# Shaping a minibinder to the surface of KNR4

An aspartate projects from a short helix of KNR4, a cell wall assembly/cell proliferation coordinating protein from Pseudanabaena. It offers a partner both a negative charge and a backbone oxygen, and it lies between other acidic residues and a patch of nonpolar side chains.

The target sequence: MILEFSEIHQKMEQIYKDIPEDIQPDCSDLRLKDSKLSSAMLDEIEFNLKVKLPYSFKACILKYDFGDLIFGGIWFGSNQNYAQILIENNHNEKGIWWGSGDRPINYLYIADSDGYVILLNTENEEILAYLRSESWHESTVIAYNFEVFARAAGTLFVQRECSDYEQIKNNVFNTVGYQNNSKFWNEIAE

The starting binder, 64 residues long: GPSRLERRYAKQRAFADELAKPLTPEQQADLYANFEMIMNDYAKILSDRSIQRALKRRAKELLQ

The two are predicted to dock like this:
Amino acid sequence: MILEFSEIHQKMEQIYKDIPEDIQPDCSDLRLKDSKLSSAMLDEIEFNLKVKLPYSFKACILKYDFGDLIFGGIWFGSNQNYAQILIENNHNEKGIWWGSGDRPINYLYIADSDGYVILLNTENEEILAYLRSESWHESTVIAYNFEVFARAAGTLFVQRECSDYEQIKNNVFNTVGYQNNSKFWNEIAE
Amino acid sequence: GPSRLERRYAKQRAFADELAKPLTPEQQADLYANFEMIMNDYAKILSDRSIQRALKRRAKELLQ
């Protein structure tokens, strides 16, 4: 079973408390915090990027602050505004993960890891990943939607030191979909 | 090739080197001790941005 966001929050607070007090102020992205986004800011994302965001994605980013959140190897943002992150990484004038021409209309760069760019397919809610050394056309589906992706990443991060971590990994892999042995999740779970 | 942690270490060492430039030798020793503690003990859970913010804060404190 993958953890609920409330359980991920609780475990991240435990990790945070173990950080030396003199560096804790610099570790805000180690905490799962309330979102700073409004519905108006989501409208601004949709207007600037000419997309319609899936409800599941909007619900997550209205609840939690993904502009200041890192789950170990998965980077959403660090001390930034997530609406601005999305616009900057996906606007034709500011971000070019797709190469030449216009951004593929249904896809948004929403997170990254060492080596991977992570995309949301706004048409079907799927989360995809591709290696930075390759084209986005080589993307593979890594999760059914953003909520499942984020909870899977958070679960692996906060439970990494658990004695039953191998079982936790297997549960996460089964939850995220049909490619249980995907290169992406194996690297994240290391 | 170098592991993810080795690449991160090199990146953060370069960042620390820039912060160290205006510091005295005694202050530099403090900054690098802090850098080593962070990288050895916390690099797996801290982001690159958090590491850099922590190093910058320490450098700023040392200059006062």

This aspartate is the target's D26. The binder's third helix meets it and neighbouring D29 through S50, R53 and R57. From the second helix, I38, Y42 and I45 cover the target's I19, P20, I23 and F157, while the binder's R4 and R7 pair with the target's D114.

All structures and binding outcomes here come from computation, not measurement. Each variant mutates the best design so far and is judged against it.

## 1. R4Y/S50R

R4Y/S50R is predicted to be harmful, and the model cannot place the binder reliably. Binder S50 originally lies against the target's C27 and hydrogen-bonds to D29 and the D26 backbone. Arginine may be too long for so close a fit, although R4Y also removes a salt bridge to the target's D114. The starting design stays.

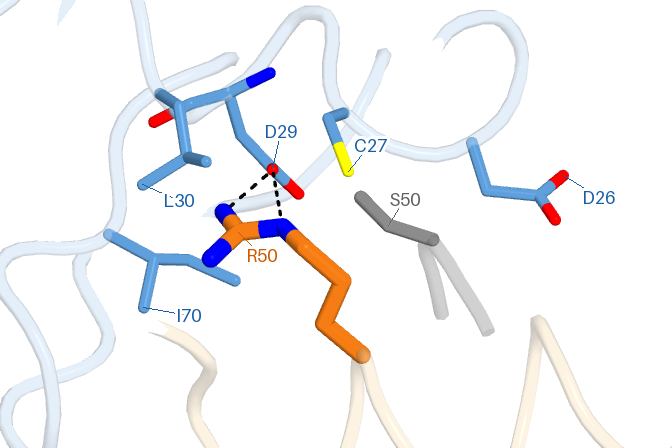
S50R beside the target's D26, C27 and D29, with the old side chain gray, the new one orange and target residues blue. In every panel, a dashed line is a polar contact in that particular model; the description keeps to bonds found in a majority of the models.

## 2. I45Q/R49K

The prediction for I45Q/R49K is that it helps. Position 45, in the second helix, trades contact with the target's I19 and F157 for I15, and binder L46 picks up I19. Lysine at 49 keeps the target's S78 and adds W75, whose ring suits a long aliphatic stem. Binder R4 and A54 lose their partners, so the contacts give no simple account of the gain. Both mutations are carried forward.

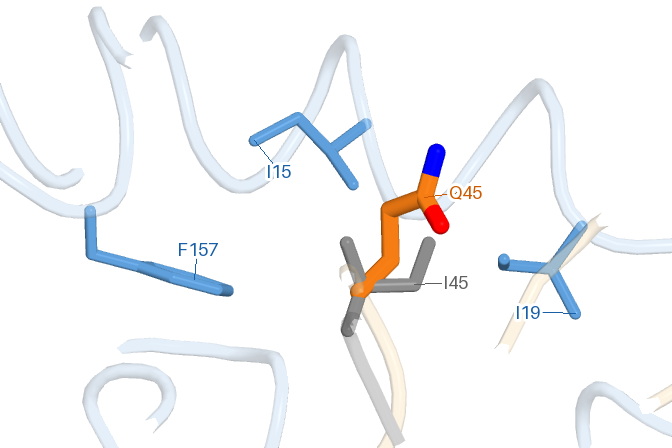
I45Q near the target's I15, I19 and F157.

## 3. R4K/S47I/K49R

R4K/S47I/K49R is predicted to be very harmful, leaving the binding mode uncertain. Binder S47, in the loop between the second and third helices, normally hydrogen-bonds to the target's D29 beside I70. Isoleucine would crowd that carboxylate without donating a bond. The other changes disturb positions that contact the target's E187 backbone, W75 and S78, so the cause remains open.

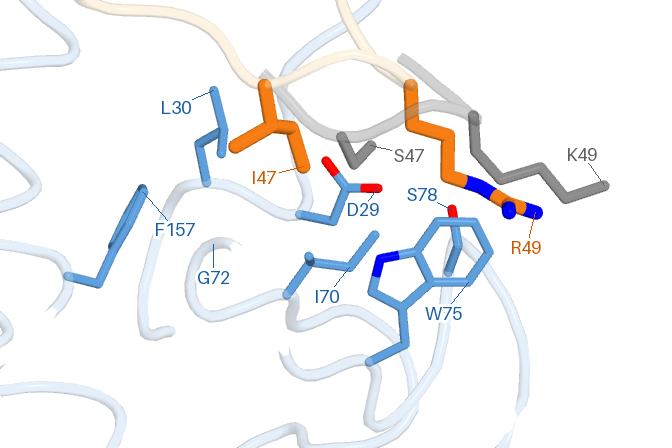
K49R and S47I with the target's D29, I70, W75 and S78.

## 4. G1S/A10E/Q45W

G1S/A10E/Q45W is predicted to be very helpful. Where Q45 reaches only the target's I15, tryptophan spans I15, F157, R160 and E161, and binder K44 now meets E161 too. A broad indole ring can cover both nonpolar side chains and the stems of charged ones. Positions 1 and 10 make no lasting contact here, so W45 is the likeliest source of the gain, though it is not tested alone. This becomes the best design so far.

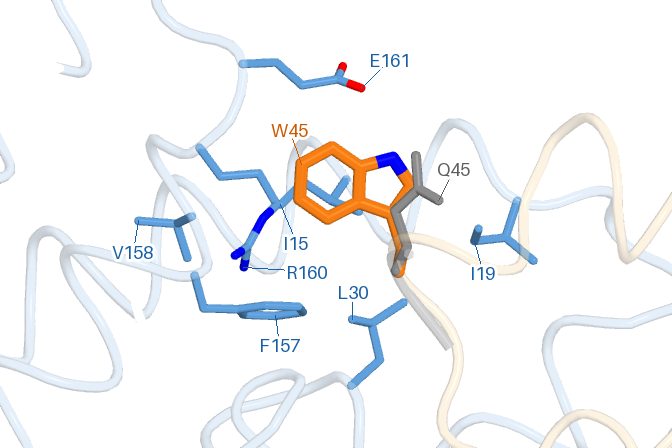
Q45W among the target's I15, F157, R160 and E161.

## 5. L5A/D48S/Q52K

L5A/D48S/Q52K is predicted to be harmless but brings no gain. None of these binder positions engages the target before or after, although binder R57 settles closer against the target's D26. Extra positive charge near an acidic site apparently achieves little without a partner, and the mutations are not kept.

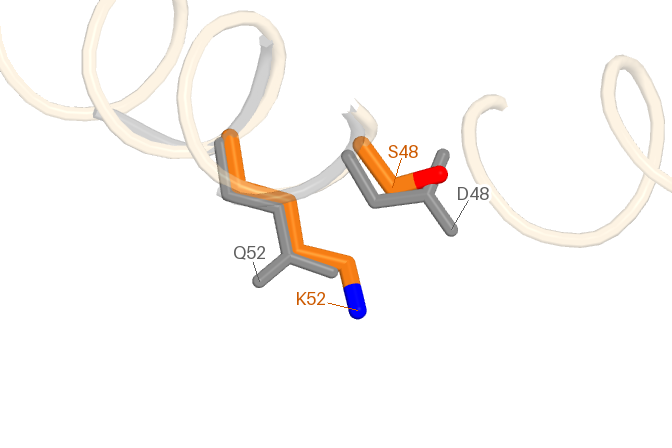
D48S and Q52K, with no target residue close enough to be drawn.

## 6. R4Q/K44R/R53D

With R4Q/K44R/R53D, the predicted effect is harmful. Binder R53 forms a salt bridge to the target's D29 and hydrogen bonds to S78 and the D26 backbone. Aspartate loses these and puts a negative charge beside D26, a plausible main cause. Arginine at 44 preserves the salt bridge to the target's E161, while Q4 gives up the one R4 has regained with D114.

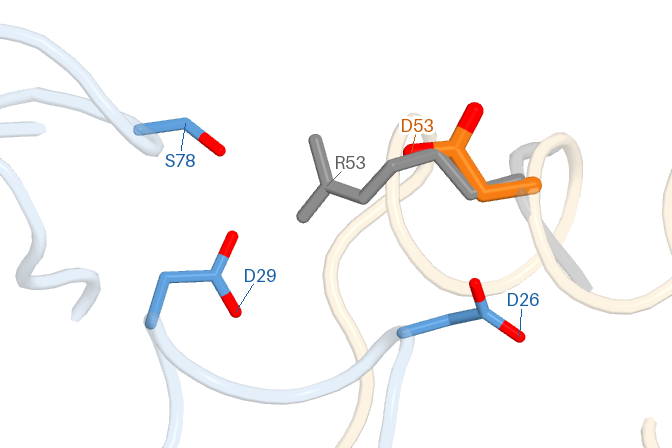
R53D facing the target's D26, D29 and S78.

## 7. Y42P/W45V

Y42P/W45V is also predicted to be harmful. Valine reaches the target's I15 and L30 but leaves F157, R160 and E161, and binder K44 loses its salt bridge. Proline keeps the target's P20 but not I19, and it may strain the second helix because it lacks a backbone NH. New contacts from binder A54 and R57 apparently do not make up for the two lost rings.

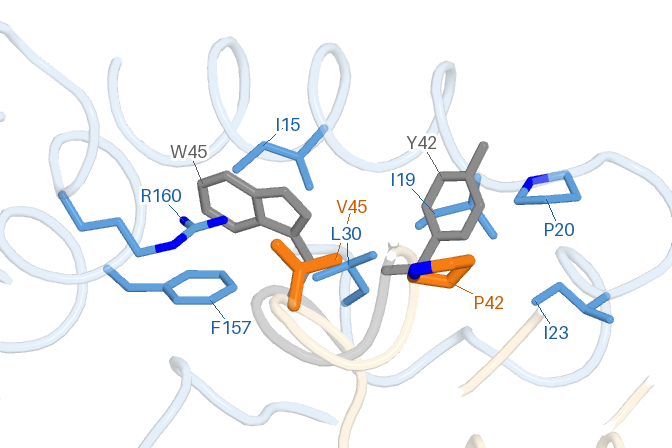
W45V and Y42P against the target's I15, I19, P20, L30 and F157.

## 8. I38V/L46G/R57Q

Great harm is predicted for I38V/L46G/R57Q, and no dependable complex emerges. Glycine removes the leucine that rests on the target's I19 and C27, valine shortens the side chain covering I23, and glutamine cannot form a salt bridge with D26. Any of these losses could matter.

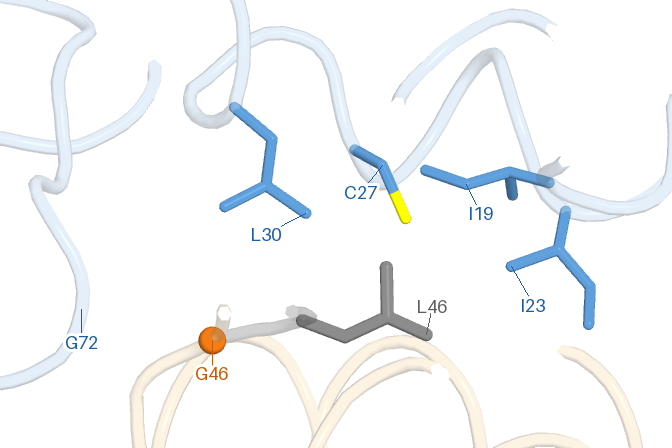
L46G beside the target's I19, I23, C27 and L30.

## 9. R4N/S50A/E61K

R4N/S50A/E61K is predicted to be helpful. Alanine at 50 gives up the serine's hydrogen bonds but stays against the target's C27, suggesting that small size matters more here than polarity. N4 only grazes the target's D114, so that salt bridge seems dispensable. K61 finds no partner, but nearby binder R58 gains a salt bridge to the target's D22, perhaps aided by the more positive helix end. All three mutations enter the best design so far.

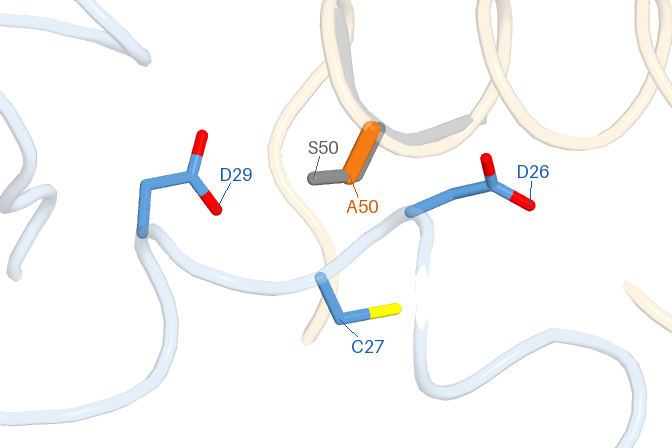
S50A next to the target's D26, C27 and D29.

## 10. I38W/Y42V/K44Y

The model rates I38W/Y42V/K44Y as very harmful. W38 keeps the target's I23 and adds C27, but V42 only brushes the nonpolar patch where tyrosine covered I19 and P20. Y44 lies along the target's R160 and E161 without the lysine's salt bridge. Binder W45 loses R160 and L46 loses C27, as though the new rings displace their neighbours from existing contacts.

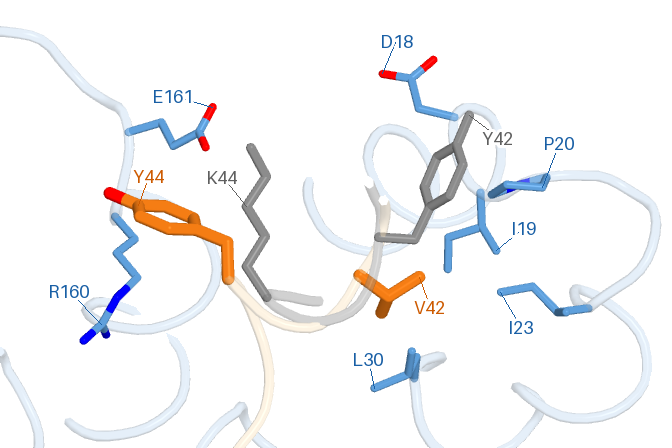
K44Y and Y42V with the target's I19, P20, I23, R160 and E161.

## 11. I38L/L46F

I38L/L46F is predicted to do great harm, and the binder's placement becomes doubtful. Both positions stay hydrophobic, yet leucine branches differently from the isoleucine facing the target's I23, and phenylalanine is larger and flatter than the leucine at I19 and C27. This patch appears to select for shape as well.

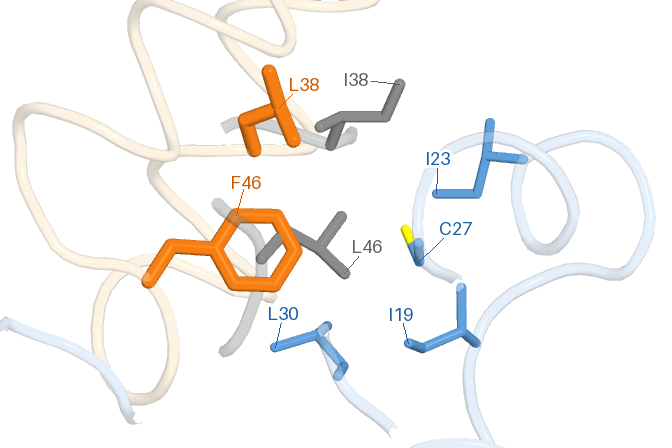
L46F and I38L near the target's I19, I23, C27 and L30.

## 12. P2K/R7T/S47D

For P2K/R7T/S47D, the prediction is strongly harmful. D47 keeps the target's I70 and hydrogen-bonds to W75, but it brings a like charge to D29, the serine's former partner. Binder L46 loses the target's I19 and C27, consistent with repulsion shifting the loop. T7 also forfeits the salt bridge to the target's D114, while position 2 remains uninvolved.

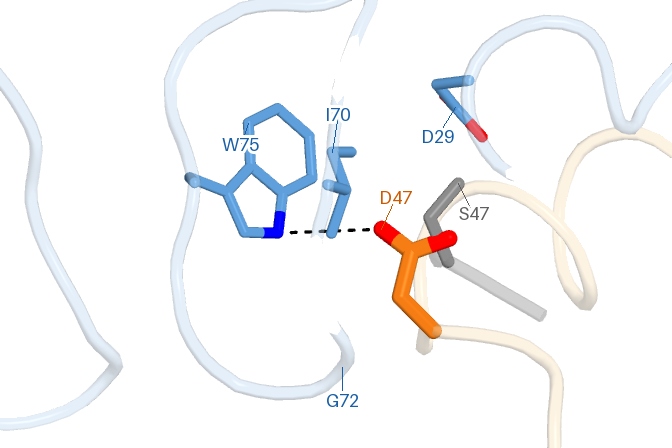
S47D beside the target's D29, I70 and W75.

## 13. S1M/W45K/R57K

S1M/W45K/R57K is predicted to be severely harmful, with no trustworthy docking arrangement. Lysine at 45 might seem a match for the target's E161, but a thin, charged chain is unlikely to replace the indole over I15 and F157. The other mutations alter residues that contact the target's E190 and D26, and may contribute.

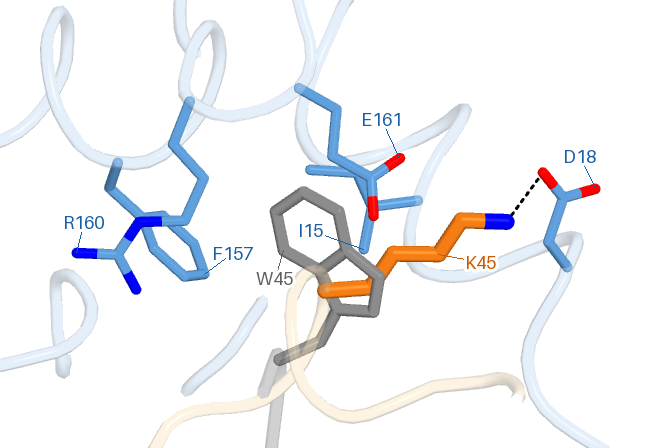
W45K among the target's I15, F157, R160 and E161.

## 14. K44E/A54L/R57K

A very harmful effect is predicted for K44E/A54L/R57K, again without a settled complex. Glutamate at 44 would turn the attraction to the target's E161 into repulsion. Leucine at 54 adds bulk where alanine sits close against the target's D26, and K57 changes the group that pairs with that aspartate.

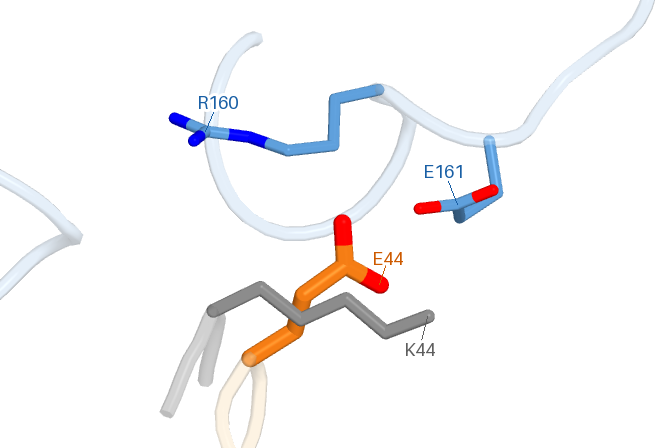
K44E facing the target's R160 and E161.

## 15. I38L/S47A/R58I

I38L/S47A/R58I comes out as very harmful in the prediction. A47 still meets the target's I70 but cannot hydrogen-bond to D29, I58 loses the salt bridge to D22, and L38 only skims I23. Binder W45, K49 and A50 also shed contacts, suggesting a general loosening.

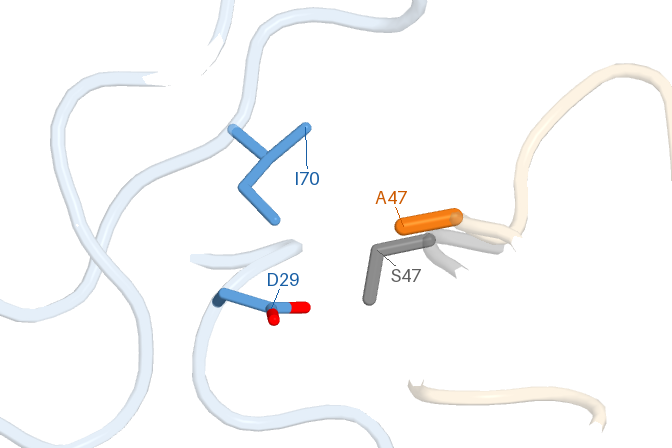
S47A next to the target's D29 and I70.

## 16. S3K/M37V/R53Y

S3K/M37V/R53Y is predicted to be highly harmful. Tyrosine stays against the target's D26 but reproduces none of the arginine's polar bonds, and binder S47, A50 and A54 lose nearby contacts. Position 3 is away from the interface, and M37 had only slight contact with the target's P20 and I23. As with R53D, the missing guanidinium group is the likeliest explanation.

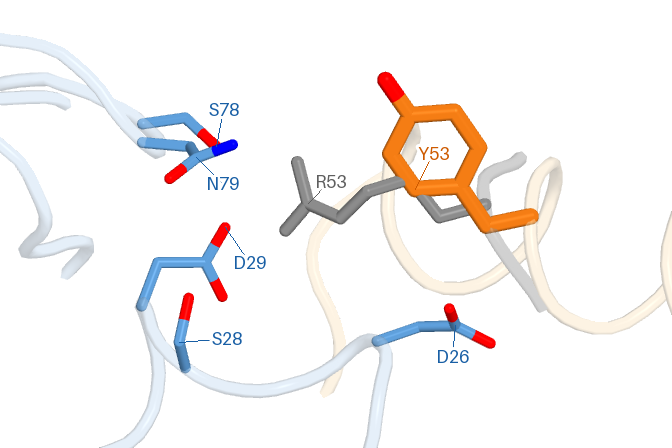
R53Y near the target's D26, D29 and S78.

## 17. R57K/R58S

The predicted harm from R57K/R58S is large. K57 keeps a salt bridge to the target's D26, whereas S58 loses the one to D22, and binder W45, K49 and A54 each give up a contact. The loss at 58 is the more visible cause, but lysine may also hold D26 less well than arginine does.

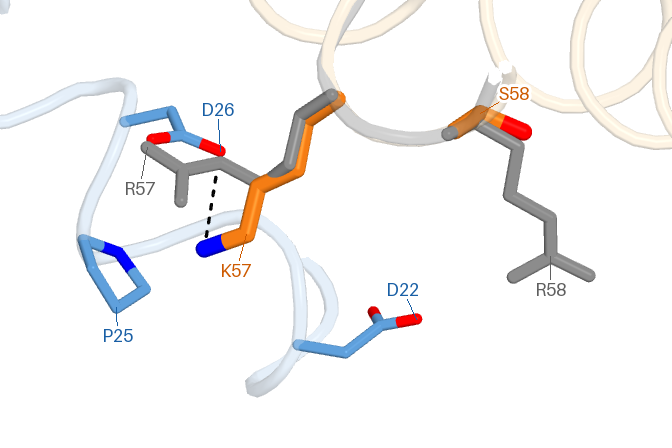
R57K and R58S with the target's D22, P25 and D26, the old binder laid onto the new pose.

## The resulting design

Variant 9 is the best overall. It carries G1S/R4N/A10E/I45W/R49K/S50A/E61K and is predicted to bind far better than the starting design, with a confidently modelled interface.

Its sequence: SPSNLERRYEKQRAFADELAKPLTPEQQADLYANFEMIMNDYAKWLSDKAIQRALKRRAKKLLQ

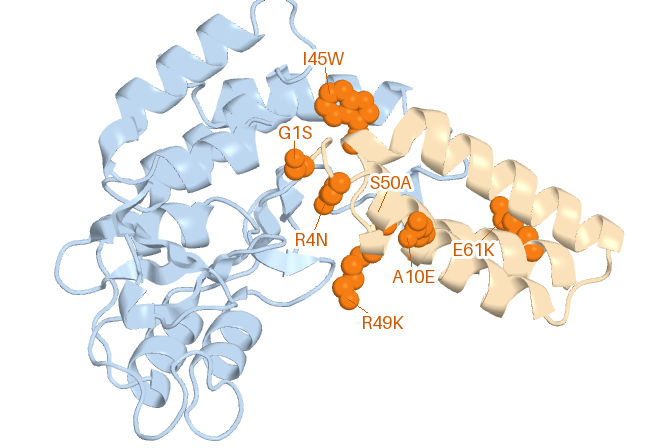
The final complex, with the target pale blue, the binder pale orange and side chains that differ from the start as orange spheres.

## What this target asks of a binder

The predictions favor a fitted nonpolar face bordered by positive charges, though each position's role is inferred from variants with several mutations. Tryptophan at binder position 45 covers the target's I15, F157, R160 and E161. Beside it, binder I38, Y42 and L46 fit over the target's I19, P20, I23 and C27, where both smaller and bulkier replacements accompany poorer predictions.

On the acidic side, the favored binder has R53 bonding to the target's D26, D29 and S78, with R57 at D26 and R58 at D22. Binder K44 pairs with the target's E161 and R7 with D114, K49 rests against S78, and S47 donates a hydrogen bond to D29. Positions 50 and 54 lie close to the target and appear to suit alanine.

The predictions argue against acidic residues at 44, 47 or 53, bulk at 50 or 54, and giving up the rings at 42 and 45. Even conservative swaps such as I38L and R57K appear only in variants predicted to bind far worse.